Side-chain changes in a nanobody against an ASCH domain protein

The starting design was a 116-residue nanobody, modelled with its three CDR loops and part of its framework against an ASCH domain-containing protein from Cyclobacteriaceae. All structures and binding outcomes here were computed, and none was measured.

Target sequence: MLLGFKKQFTGPILDGTKIFTIREKRKIEPKIGEKLHMYSGLRTKHTELISKEHTLTGIQTVNMLVSKSINRLKVVIYVDDSCLTETQLKMFIQSDGFENIEEFSDFWLEGIFYNKYGYRSIVKNNFVMYHWTGFRF

Starting nanobody: QVQLQESGGGLVQPGGSLRLSCAASGDISIFKRTGWYRQSPGKQRELVATIFESGGTLHVYSVKGRFTISRENAKNAWYLQMNSLKPEDTGVYYCHARKNRKDTSWGQGTQVTVSS

Predicted complex (target, then binder):
Amino acid sequence: MLLGFKKQFTGPILDGTKIFTIREKRKIEPKIGEKLHMYSGLRTKHTELISKEHTLTGIQTVNMLVSKSINRLKVVIYVDDSCLTETQLKMFIQSDGFENIEEFSDFWLEGIFYNKYGYRSIVKNNFVMYHWTGFRF
Amino acid sequence: QVQLQESGGGLVQPGGSLRLSCAASGDISIFKRTGWYRQSPGKQRELVATIFESGGTLHVYSVKGRFTISRENAKNAWYLQMNSLKPEDTGVYYCHARKNRKDTSWGQGTQVTVSS
Repeated sequence: MLLGFKKQFTGPILDGTKIFTIREKRKIEPKIGEKLHMYSGLRTKHTELISKEHTLTGIQTVNMLVSKSINRLKVVIYVDDSCLTETQLKMFIQSDGFENIEEFSDFWLEGIFYNKYGYRSIVKNNFVMYHWTGFRF
Repeated sequence: QVQLQESGGGLVQPGGSLRLSCAASGDISIFKRTGWYRQSPGKQRELVATIFESGGTLHVYSVKGRFTISRENAKNAWYLQMNSLKPEDTGVYYCHARKNRKDTSWGQGTQVTVSS
């Protein structure tokens, strides 16, 4: 299974702090035990190998809302149809290789401008977590 | 950079218990996450458990219910209580600490052997 990452995730992948990735569900899902080939800069002249040493250990469903206004940031994540608690959300964000909720939100809101109601927001349905550790929500 | 040193490893029979300790050379309240990894012969280092600055814990499925991570900021230490040990738990256990993306620390490792 070929996975591309932004360069910022190379360190967290290599030091074991990033333990899953969030992707749109594929039409044909990968099988448990499949090798994960992780690259930064995929489909560019600067493609660099991060790791080939991990295998797919599990898949969980993800639905999320990320919404930001001038005074408010809201992140709601469901994993396998269960809403993450505040503590679980912090663990999710840090284990996905982000420093904090603001960095996570800005990643997902990239290229999204404030609408006429004063919000930047996305809703992601039909997404999954691909795991390469034994951790599950 | 904070130095980390593991202790508490050893030889134990199946079903036995061990308590691993990670001692840090400085203030651990700066770390957003502190944890334990293990490496079995011929395999990669793998996550075992993590405790976050918030007090939230993460245990991988294979150790859930048997291992418990804990952290004492006042003692600059965190621990792994390992109960109901199995031969599959054999390996070198490393403590790990992360302040941010650029500031992480690893211990040197302590051997845990579960054998009759």

Residues are numbered sequentially along each chain, not by an antibody scheme. The binder's K32, R98 and R101 faced an acidic patch formed by the target's D15, E99 and E103. Binder R33 and Y37 held the backbone of the target loop at G16 and T17, while binder F52 and L58 rested on the helix carrying target M91. Framework residues V60 and Y61 met the target around G134. Each variant was made from the best design so far, called the template.

The first variant changed F to L at position 52 and R to P at position 98. F52 had packed against target M91 and Q94, and R98 had formed salt bridges with target D15 and E99 and a hydrogen bond to T17. The predicted outcome was a loss of binding. No reliable pose emerged. A smaller hydrophobic group, a lost charge or proline's constraint on the backbone could each have contributed.

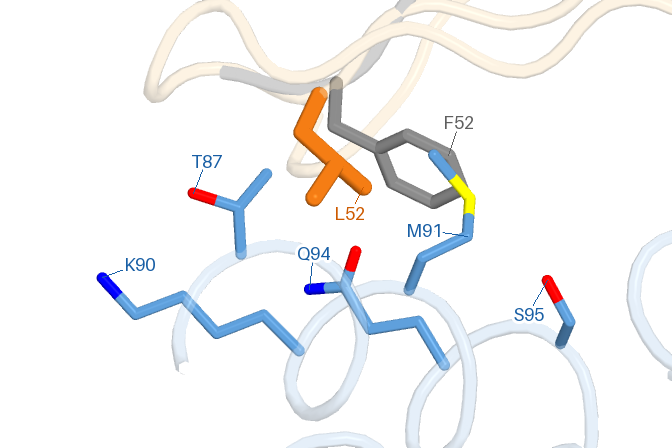
F to L at position 52, with the old side chain gray, the new one orange and target residues, including M91 and Q94, blue. Here and below, any dashes link polar atoms that lie close in one sampled model; some don't hold up in repeat predictions, and the text doesn't count them.

The next change was G to E at position 56, in CDR2, where glycine had only grazed target T87 and M91. With it, modelled binding was tighter, and this variant became the template. E56 packed against both residues and hydrogen-bonded to T87, which probably outweighed the loss of binder R33's bond to the target's Q94 backbone.

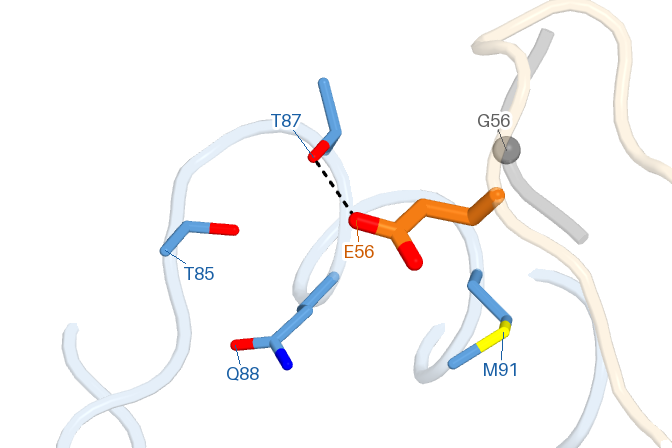
G to E at position 56, beside target T87, Q88 and M91.

In this template, binder L58 lay against target F135. Introducing L to H at position 58 lowered predicted binding sharply. The complex could not be modelled with confidence; histidine was plausibly too polar for a hydrophobic contact.

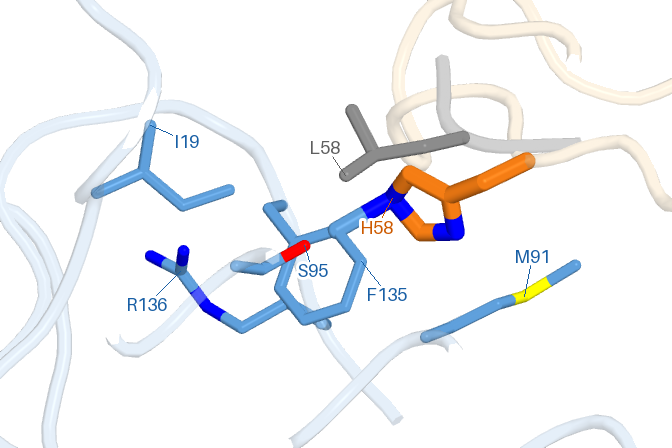
L to H at position 58, near target I19, M91 and F135.

A change of F to K at position 52 replaced the ring lying on target M91 and Q94. Its computed effect on binding was strongly unfavorable. No dependable pose was found, perhaps because a flexible, charged chain substitutes poorly for a flat, nonpolar face against methionine.

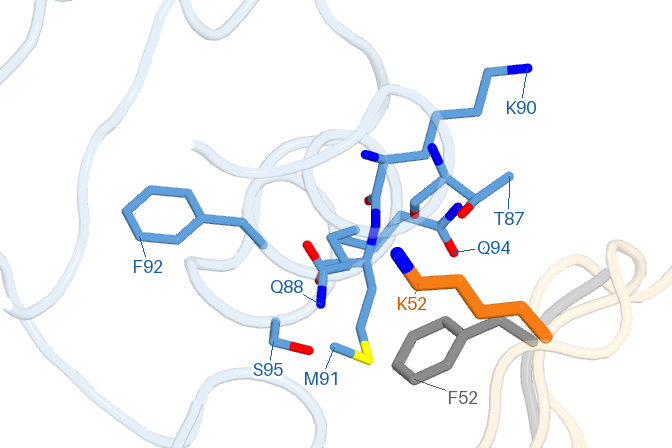
F to K at position 52, laid onto the template's pose near target M91 and Q94.

Another variant changed L to Y at position 58, again at the contact with target F135. Afterward, the expected affinity was much lower, and the binder's placement was uncertain. Histidine and tyrosine both have rigid rings with polar atoms, so the site seemed to prefer leucine's aliphatic shape.

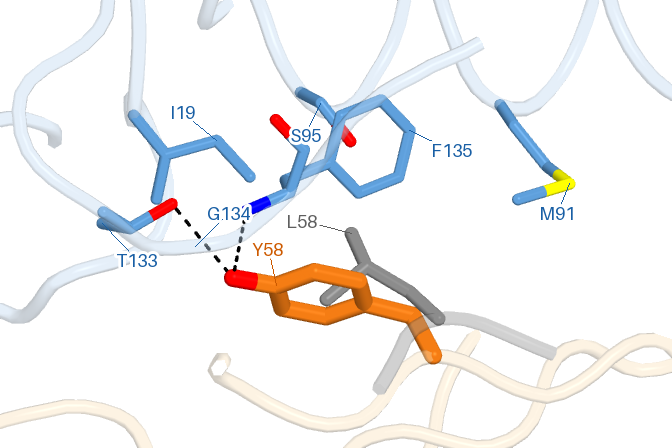
L to Y at position 58, near target M91, G134 and F135.

In CDR1, R33 packed against target T17 and hydrogen-bonded to its backbone. The predicted outcome of R to F at position 33 was a large loss of binding. There was no trustworthy pose to inspect, but a phenyl ring cannot donate hydrogen bonds as arginine does, which may explain the loss.

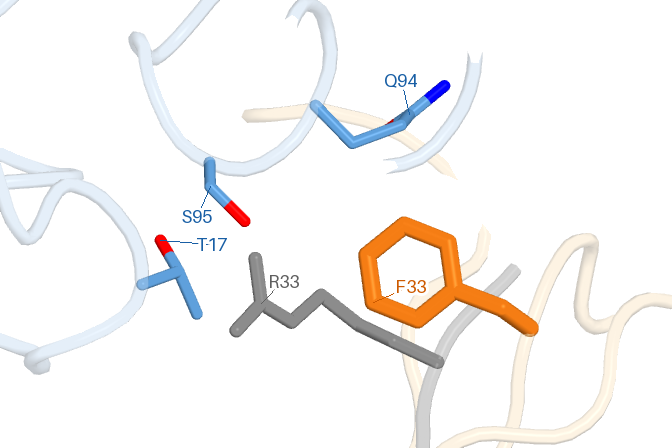
R to F at position 33, with target T17, Q94 and S95.

R to F at position 33 was then paired with E to P at position 56, altering the contact with target T17 and those with T87 and M91. With both introduced, modelled binding was far looser, with no credible pose. The phenylalanine had been damaging alone, so little could be learned about the proline.

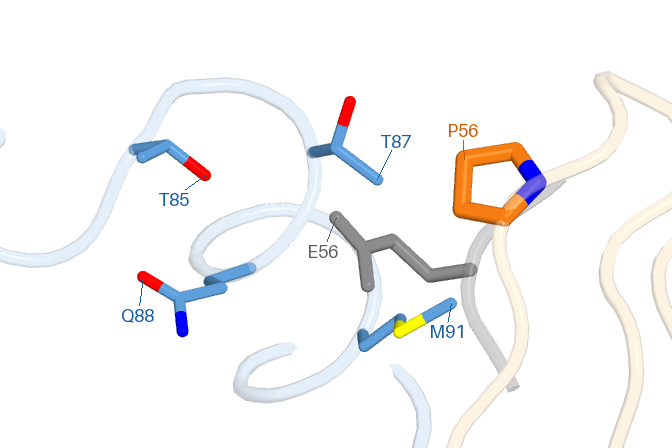
E to P at position 56, beside target T87, Q88 and M91.

Binder S54, in CDR2, rested on target T87. Introducing S to Y at position 54 left predicted binding about the same, and the template was kept. The tyrosine packed against target T87 and K90 and bonded to the M91 backbone, while binder R101 lost its bond to the target's Q8 backbone. The gains and the loss may have cancelled.

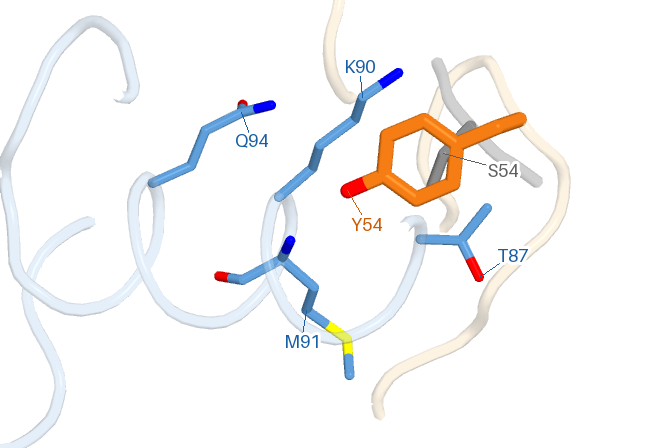
S to Y at position 54, with target T87, K90 and M91.

Next came R to K at position 98, in CDR3, where arginine bridged target D15 and E99 and lay against T17. The computed effect on binding was strongly favorable, and this variant, carrying E56 and K98, became the template. Lysine kept the D15 salt bridge and the T17 packing, gave up E99 and added a hydrogen bond to T17. Elsewhere, binder R33 regained the target's Q94 backbone, and binder E56 stopped packing against T87. Since the charge was unchanged, lysine's smaller tip probably fitted better beside D15 and T17.

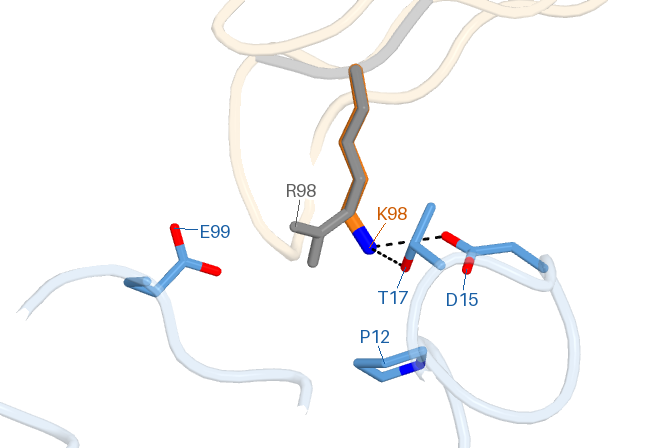
R to K at position 98, with target D15, T17 and E99.

Also in CDR3, R101 formed salt bridges with target E99 and E103 and hydrogen bonds to the backbones of Q8 and G97. It also packed against E99 and bonded to it through its own backbone. After R to Y at position 101, the expected affinity was much lower. No convincing pose remained, presumably because a stiff, neutral ring could not reproduce this polar network.

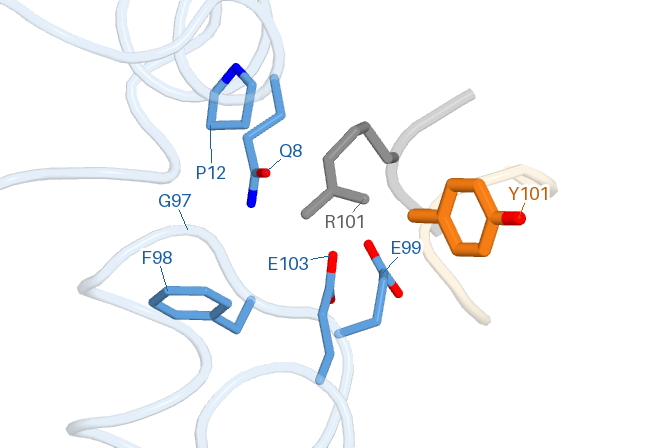
R to Y at position 101, with target Q8, G97, E99 and E103.

The following variant combined R to S at position 33 with F to W at position 52. R33 had held the target backbone at T17 and Q94, and F52 had covered M91 and Q94. The predicted outcome was a large loss of binding, with the pose unresolved. Serine may have been too short or tryptophan too bulky; their effects could not be separated.

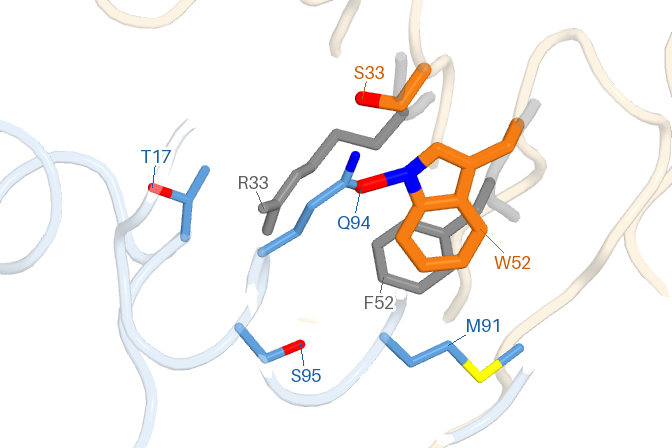
R to S at position 33 and F to W at position 52, with target T17, M91 and Q94.

A change of R to I at position 101 returned to the arginine that reached target Q8, G97, E99 and E103. With it, modelled binding was far looser. The binder could not be placed reliably, and a branched hydrocarbon seemed ill suited to these polar partners.

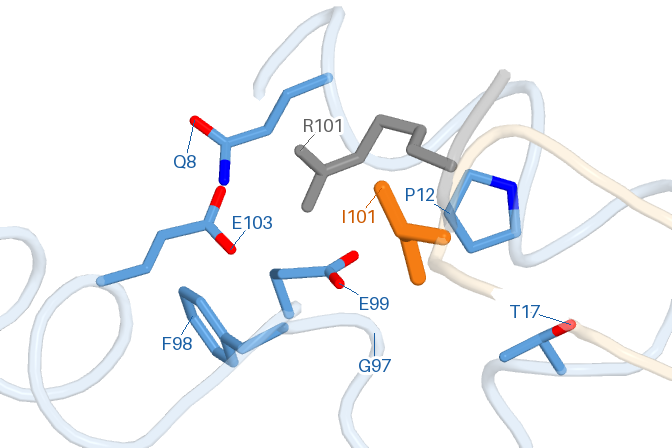
R to I at position 101, near target Q8, G97, E99 and E103.

Binder E56 now packed only against target M91. Introducing E to M at position 56 lowered predicted binding greatly and left no dependable pose. The contacts did not explain this, since methionine might have been expected to suit that neighbor.

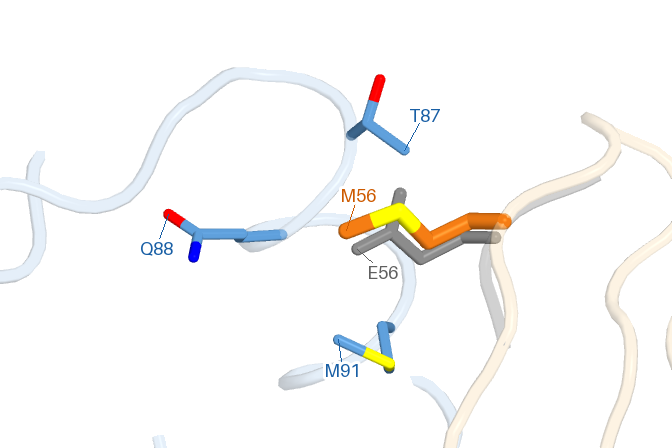
E to M at position 56, beside target T87, Q88 and M91.

The next change, H to Y at position 96, involved a CDR3 residue that just brushed target D15 and T17. Its computed effect on binding was strongly unfavorable. Without a reliable pose, crowding by the larger ring was only a possible explanation.

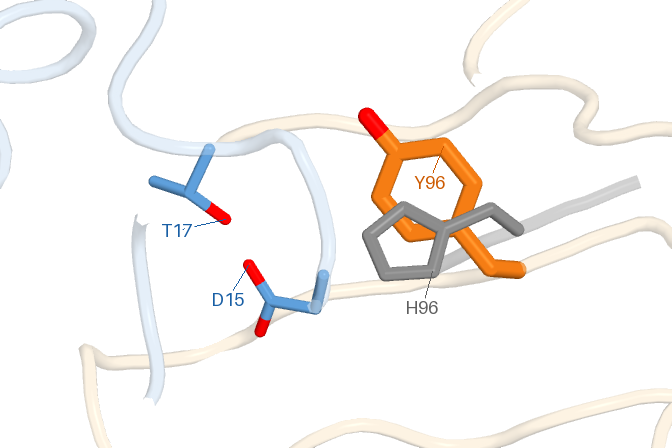
H to Y at position 96, with target D15 and T17.

Another variant changed R to S at position 101, shortening the side chain that spanned target Q8, G97, E99 and E103. Afterward, the expected affinity was much lower. Only the bond from the residue's own backbone to E99 survived, suggesting that serine was too small to reach the other partners.

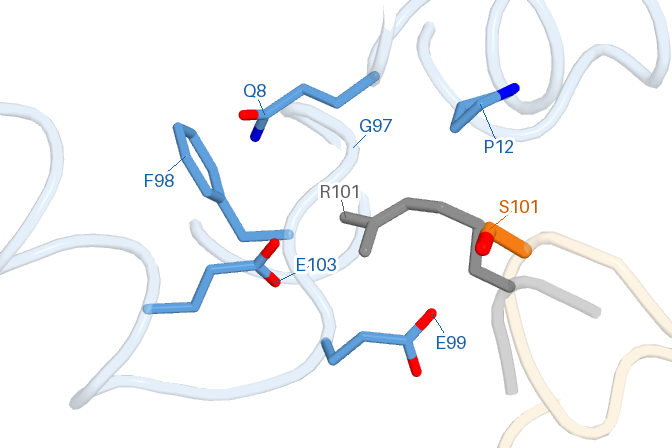
R to S at position 101, with target Q8, G97, E99 and E103.

A change of F to Y at position 52 added a hydroxyl to the ring on target M91 and Q94. The predicted outcome was a large loss of binding, with no credible pose. The site apparently had little tolerance for extra length or polarity.

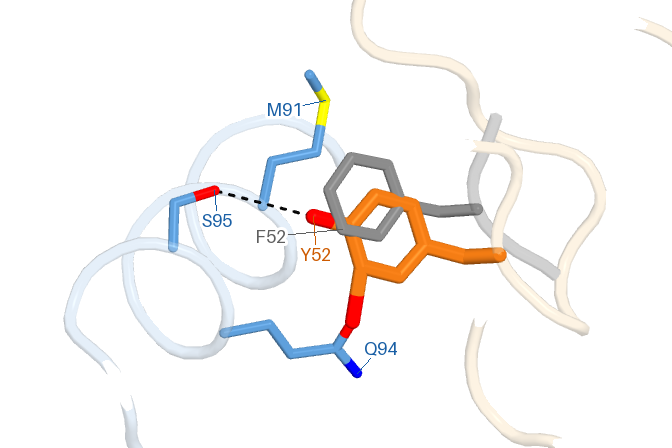
F to Y at position 52, with target M91, Q94 and S95.

E to N at position 56 was then combined with R to N at position 101. The glutamate had touched target M91, and the arginine Q8, G97, E99 and E103. With both introduced, modelled binding held about steady, and the template stayed. N56 packed against target T87. N101 packed against target P12 and E99 and kept the hydrogen bonds with G97 and E99. Its amide may have preserved enough of the network to do without salt bridges, although N56 could also have compensated.

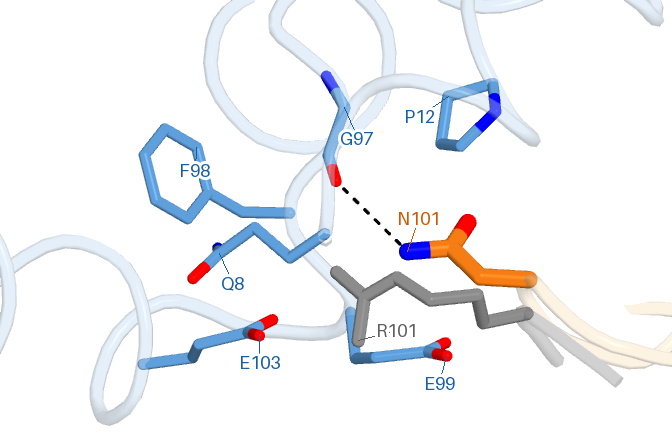
R to N at position 101, with target P12, G97 and E99.

A further variant changed T to V at position 34 and D to N at position 103, binder residues in CDR1 and CDR3 with no consistent target contact. After these changes, the expected affinity was higher, and both were kept. Neither new residue made steady contact with the target, though binder K98 gained packing against target D15. The benefit was probably indirect, through loop shape or less negative charge near an acidic surface, and could not be assigned to either change.

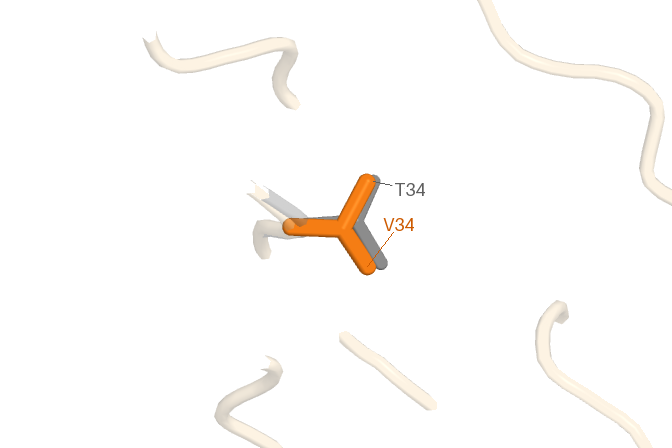
T to V at position 34, with no target residue close enough to be drawn.

This last template was the best design overall, with far better predicted binding than the start and a confidently modelled interface. It carried T to V at position 34, G to E at position 56, R to K at position 98 and D to N at position 103.

Final nanobody: QVQLQESGGGLVQPGGSLRLSCAASGDISIFKRVGWYRQSPGKQRELVATIFESGETLHVYSVKGRFTISRENAKNAWYLQMNSLKPEDTGVYYCHAKKNRKNTSWGQGTQVTVSS

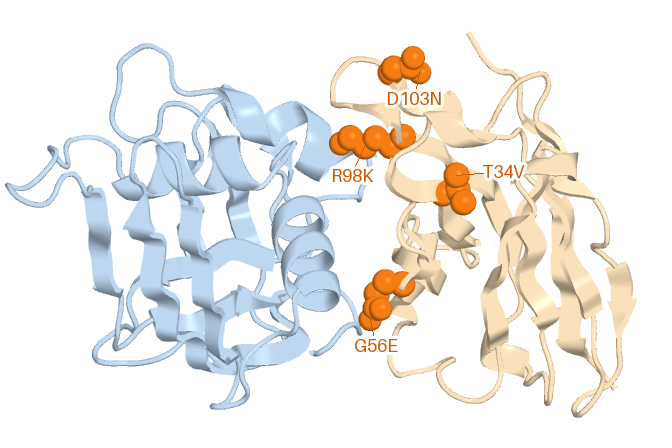
The final complex, with the target pale blue, the binder pale orange and the side chains that differ from the start as orange spheres.

On the target's polar side, the predictions favored a binder with lysine at 98 against D15 and T17, and arginine at 33 reaching the T17 and Q94 backbones. Position 101 called for a hydrogen-bond donor able to reach target G97 while lying against E99. Arginine served, and asparagine was tolerated alongside N56, but tyrosine, isoleucine and serine were not.

On the more hydrophobic side, the predictions favored phenylalanine at 52 against target M91 and Q94, leucine at 58 against M91 and F135, and glutamate at 56 beside T87. They also favored the binder's V34 and N103 as a pair. Framework contacts from Y37, Q44, L47, V60 and Y61 persisted but were never varied. The changes to avoid, by these predictions, were added polarity or bulk at 52 and 58, phenylalanine at 33, methionine at 56 and tyrosine at 96.